The target is a DUF2203 domain-containing protein from a Chloroflexota bacterium, with this sequence: METDPTYTTDEARRLLPQVRGTLLQLAIERRRADDAHAALHRRLRTADDGAAPNQAPDTDELEATTSELRARVRDLLDHLESLGVVVRDLDAGLVDIPTIRDGELAWLCWRLSDPELAWWHTTSEGFSSRRPL

The binder is a nanobody, which starts as: ELQLVESGGGLVQAGGSLTVSCAASGFTFSFYHMGWSRQAPGKERELVAAIKVVDSAKYADTVKGRFTISRDNAKNTLYLQMNSLKPEDTAMYYCAAERFTYSYGRYTAKYYWGQGTQVTVSG

The target's site joins an N-terminal loop (Met1 to Tyr7), helical stretches around Glu11 and Glu81, and a strand patch including Val86 and Trp107. Numbering is sequential along each chain and follows no antibody scheme.

All structures and binding effects here are computed predictions, not measurements. Each mutant is compared with its parent, the best design so far.

In the starting binder, CDR1 His33 rests on and hydrogen-bonds to target Tyr7, while CDR3 Phe100 lies against target Thr3, Asp4, Pro5 and Gly84. Do H33V and F100Q together impair binding?

Result: Yes, predicted binding is severely impaired. The mutant cannot be placed reliably on the target. Losing either ring could be responsible.

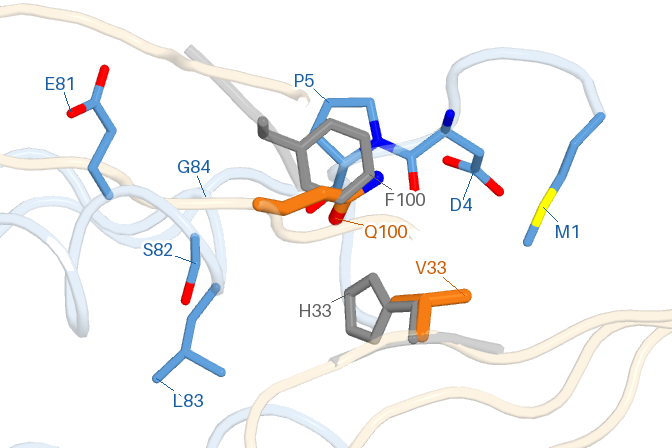
H33V and F100Q are overlaid on the parent's pose, with old side chains gray, new ones orange, and target residues, including Asp4, Pro5 and Gly84, blue. Each close-up shows one of several predicted models, with close polar atoms joined by dashes; only those that persist from model to model count as bonds in the text.

Binder Ser56, in CDR2, hydrogen-bonds to target Glu11 and Arg14, and binder Tyr102, in CDR3, covers target Val86 and Trp107. How does a mutant with S56N and Y102M fare against the parent?

Result: It is predicted to fare far worse, and no dependable binding arrangement emerges. Asparagine may crowd the helix, or methionine may replace a flat ring poorly.

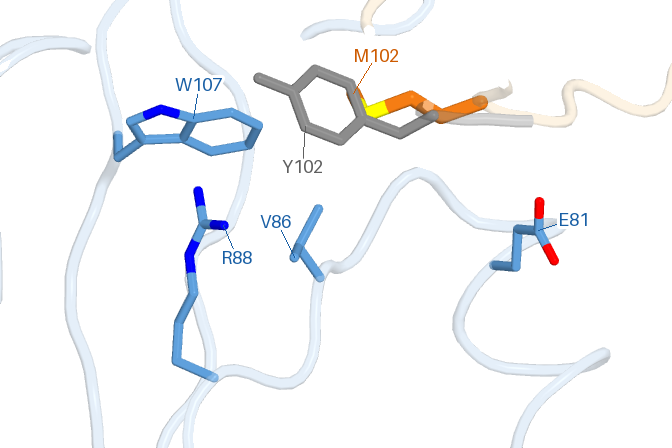
Y102M is shown with target Glu81, Val86, Arg88 and Trp107.

Binder Val54, in CDR2, nestles against target Glu11, Arg14 and Leu15. Is V54T predicted to strengthen or weaken binding?

Result: Predicted to weaken it greatly. The pose is too uncertain to interpret, but threonine is nearly valine's shape, so the likely problem is a hydroxyl where the helix favors a methyl group.

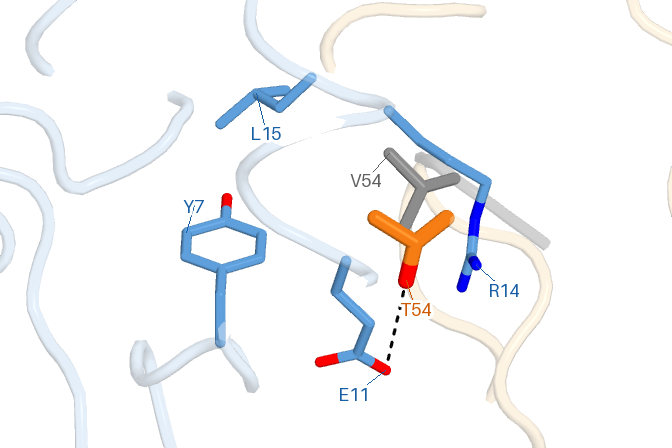
V54T is shown with target Tyr7, Glu11, Arg14 and Leu15.

Binder Phe100 and Tyr107, both in CDR3, share target Pro5 and Gly84. The tyrosine also meets target Pro98 and Trp107 and hydrogen-bonds to the Gly84 backbone. Is binding gained or reduced with F100Y plus Y107L?

Result: Sharply reduced in the prediction, with no trustworthy pose. Leucine lacks tyrosine's ring and hydroxyl, but this pairing cannot separate that loss from the effect of F100Y.

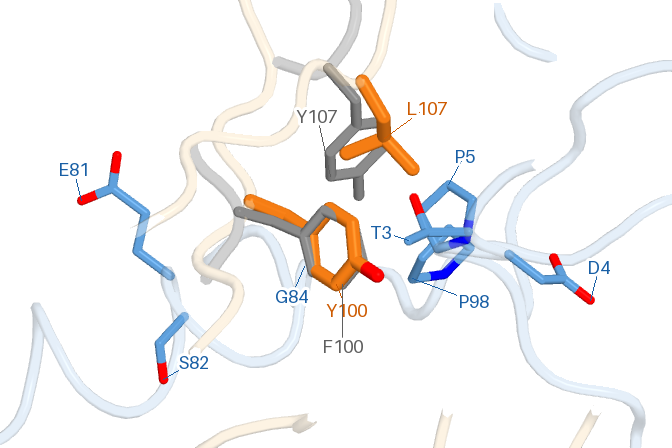
F100Y and Y107L appear with target Pro5, Gly84 and Pro98.

Binder Phe31, in CDR1, leans on target His79. Is F31Q harmful or helpful?

Result: Very harmful to predicted binding, apparently. The modelled complex is unreliable, though a flexible amide plausibly covers the histidine less well than a ring does.

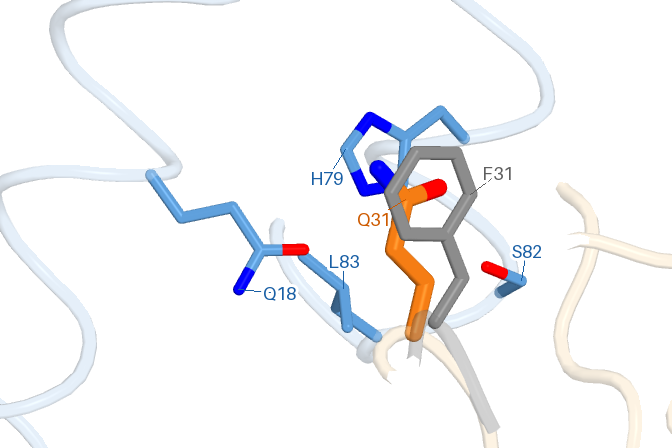
F31Q is overlaid on the parent's pose near target His79, Ser82 and Leu83.

While binder Phe31 meets target His79, binder Thr101, in CDR3, touches target Glu81. Does binding rise after F31W and T101S?

Result: Yes, predicted binding rises, and both substitutions pass into the new parent. Trp31 stays against target His79 and hydrogen-bonds to it, while its backbone bonds to target Ser82. Ser101 hydrogen-bonds to target Glu81. The larger ring, the serine's bond or both may account for the gain.

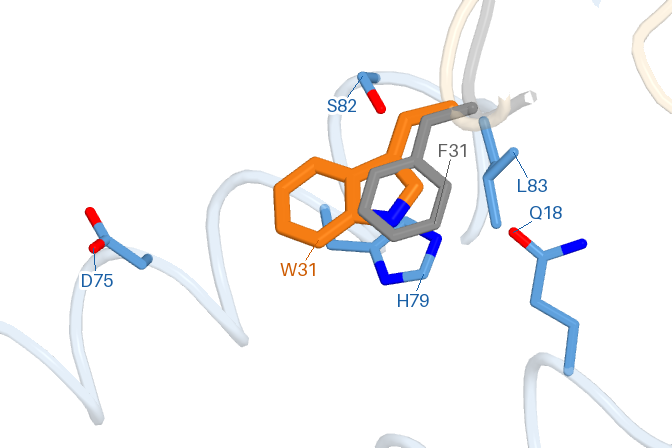
F31W appears with target Gln18, Asp75, His79 and Ser82.

Binder Ser103, in CDR3, has no stable contact with the target. Does S103R impair binding?

Result: No, it improves predicted binding and is carried forward. Arg103 forms a salt bridge with target Glu81, suggesting that a long, positive side chain reaches an acid that serine cannot.

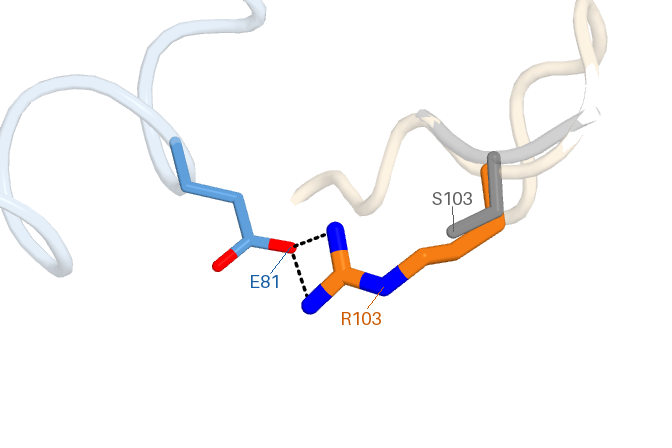
S103R is shown with target Glu81.

Binder Tyr102 still lies across target Val86 and Trp107. How does Y102R fare against the parent?

Result: It fares much worse in the prediction and has no convincing pose. A charged side chain is probably a poor partner for this nonpolar patch.

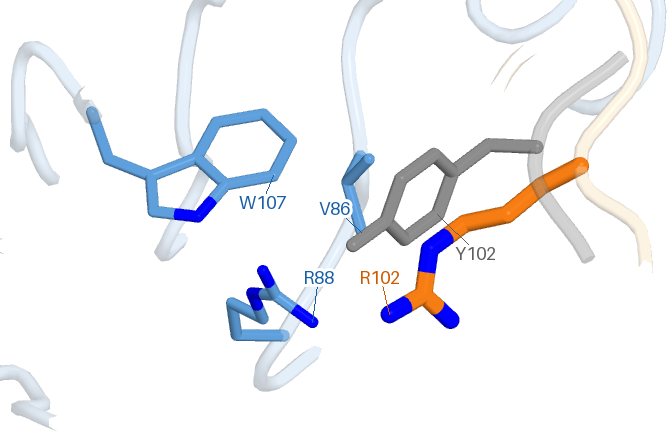
Y102R is shown with target Val86, Arg88 and Trp107.

Binder Ser56 supplies hydrogen bonds to target Glu11 and Arg14. Is S56P expected to strengthen or weaken binding?

Result: Expected to weaken it greatly. Pro56 only grazes those residues. Binder Lys52 also loses its packing against target Tyr7 and Glu11, and binder Lys58 its salt bridge to target Asp4. Proline has neither a hydroxyl nor a backbone NH, and its rigidity may distort CDR2.

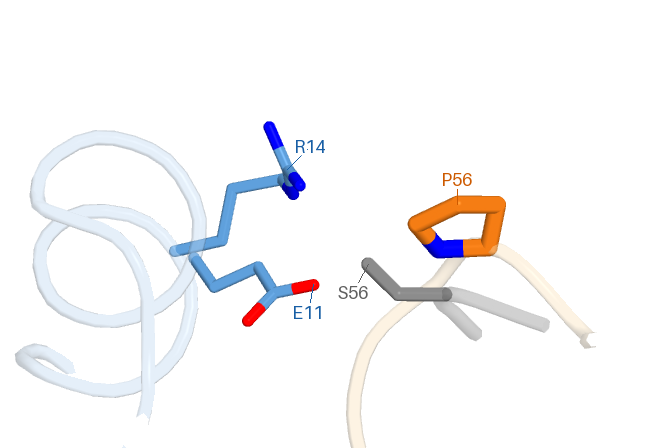
S56P appears with target Glu11 and Arg14.

In this parent, binder Phe100 contacts target Thr3, Asp4, Pro5 and Gly84, and shares a backbone hydrogen bond with target Ser82. Is binding gained or reduced with F100Y alone?

Result: Predicted binding is reduced. Tyr100 keeps only Pro5. Binder Tyr107 picks up target Asp4, but binder Lys58, Ala109 and Tyr111 each lose an interaction with the target's N-terminal loop. The site may have little room for an added hydroxyl.

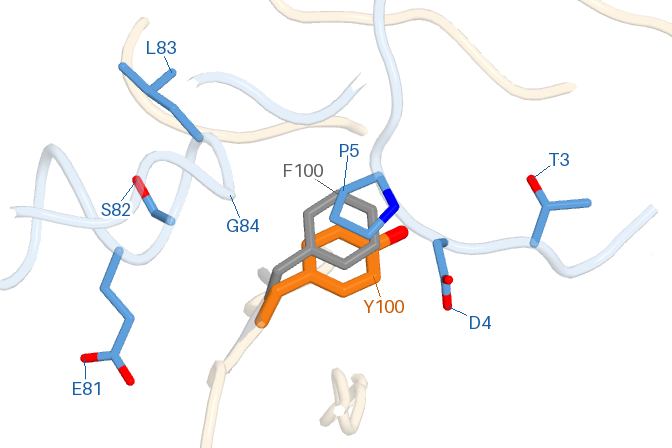
F100Y is shown with target Thr3, Asp4, Pro5 and Gly84.

Binder Tyr107 sits among target Pro5, Gly84, Pro98 and Trp107, hydrogen-bonded to the Gly84 backbone. Is Y107W harmful or helpful?

Result: Very harmful, as modelled. The new ring reaches target Val86 but gives up Pro98 and the hydrogen bond. Binder Tyr102 gains a backbone hydrogen bond to target Glu81, while binder Lys58 and Arg99 lose salt bridges. The bulkier indole probably shifts the surrounding interface.

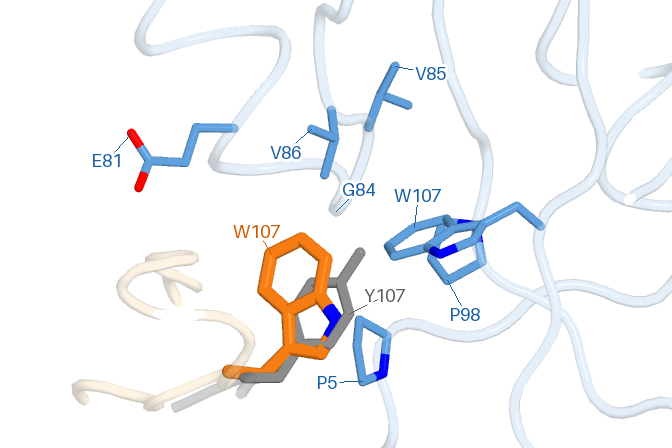
Y107W appears with target Pro5, Gly84, Val86, Pro98 and Trp107.

Binder Arg99, in CDR3, forms a salt bridge with target Glu81 and touches target Ser82. Does binding rise after R99N?

Result: No, predicted binding falls. Asn99 holds no lasting contact, and binder Lys58, Phe100 and Ala109 also lose interactions. Asparagine is neutral and probably too short to engage this acidic helix.

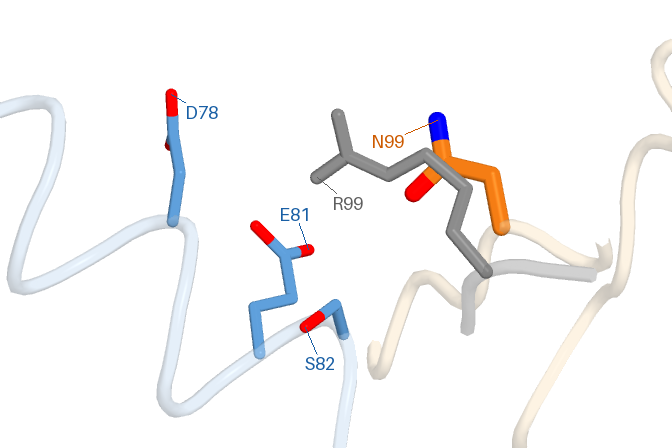
R99N is shown with target Asp78, Glu81 and Ser82.

Binder Glu98, in CDR3, only brushes target Glu2, Thr3 and Ser82. Does E98I impair binding?

Result: No, predicted binding improves, and this mutant becomes the parent. Ile98 settles against target Thr3. Binder Tyr111 trades target Met1 for packing and a hydrogen bond with Thr3, and binder Tyr107 reaches target Leu105, although binder Phe100 loses target Gly84. Closer packing may help, as may removing a negative charge near target Glu2.

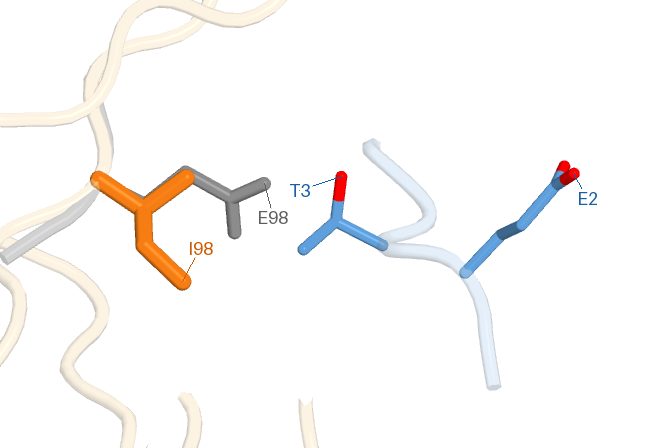
E98I appears with target Glu2 and Thr3.

The new parent keeps binder Tyr102 against target Val86 and Trp107. How does Y102T fare?

Result: It is predicted to fare far worse. Thr102 merely skims target Glu81. Binder Tyr107 loses target Leu105, and binder Tyr111 its hydrogen bond to target Thr3. Together with the earlier substitutions here, this suggests that the patch needs a broad aromatic face.

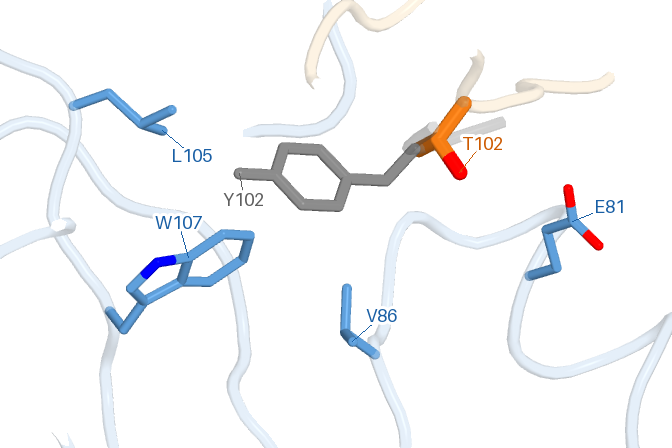
Y102T is shown with target Glu81, Val86, Leu105 and Trp107.

Binder Ser101 hydrogen-bonds to target Glu81. Is S101K predicted to strengthen or weaken binding?

Result: Neither; predicted binding stays about the same, and the parent keeps serine. Lys101 makes only glancing contact with Glu81. The serine's bond therefore seems dispensable, and a nearby opposite charge does not guarantee a salt bridge.

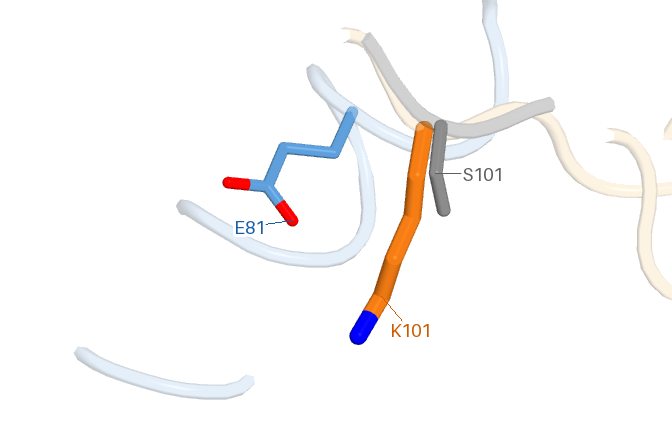
S101K appears with target Glu81.

Binder Lys52, in CDR2, forms a salt bridge with target Glu11, lies along target Tyr7 and hydrogen-bonds to the backbone of target Thr6. Is binding gained or reduced with K52V?

Result: Greatly reduced, by prediction. Val52 finds no stable partner, and binder Tyr111 loses its hydrogen bond to target Thr3. Lysine's reach and charge are probably both needed to link the target's loop and helix.

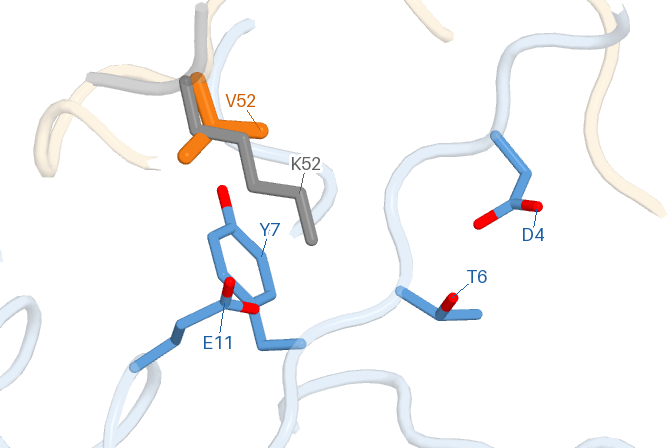
K52V is shown with target Asp4, Thr6, Tyr7 and Glu11.

The best design overall carries F31W, E98I, T101S and S103R. It is predicted to bind far better than the start, with moderate confidence in the modelled interface. Its sequence is: ELQLVESGGGLVQAGGSLTVSCAASGFTFSWYHMGWSRQAPGKERELVAAIKVVDSAKYADTVKGRFTISRDNAKNTLYLQMNSLKPEDTAMYYCAAIRFSYRYGRYTAKYYWGQGTQVTVSG

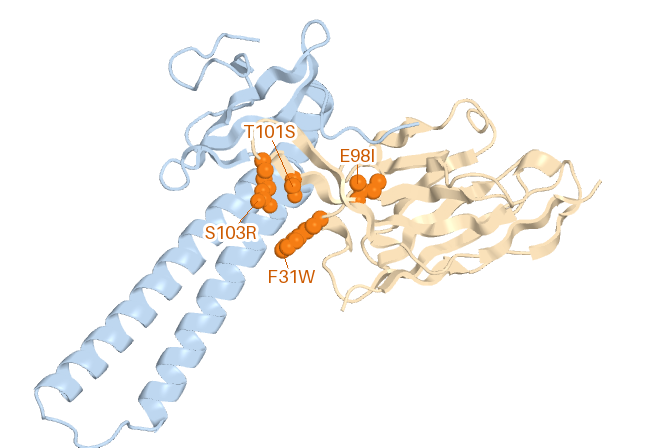
The final complex shows the target in pale blue and the binder in pale orange, with the F31W, E98I, T101S and S103R side chains as orange spheres.

For this target, the predictions favor an aromatic core in the binder's CDR3: Phe100 against the target's N-terminal loop, Tyr102 over the strand patch and Tyr107 spanning both. In CDR2, they favor long, positive Lys52, nonpolar Val54 and small, hydrogen-bonding Ser56, all gathered around target Glu11. In CDR1, an aromatic residue at position 31 suits target His79, although tryptophan's benefit is not separated from T101S, nor the role of binder His33 from that of Phe100.

Around this core, the predictions prefer nonpolar isoleucine at binder position 98 and arginines at 99 and 103 near the target's acidic helix, though the Arg103 salt bridge is not a steady feature of the final model. Binder position 101 appears tolerant. The changes to avoid are removing interface rings, shortening Lys52 or Arg99, and placing proline at 56. Even conservative-looking substitutions, such as a hydroxyl at 54 or 100 or a larger ring at 107, are predicted to cost binding.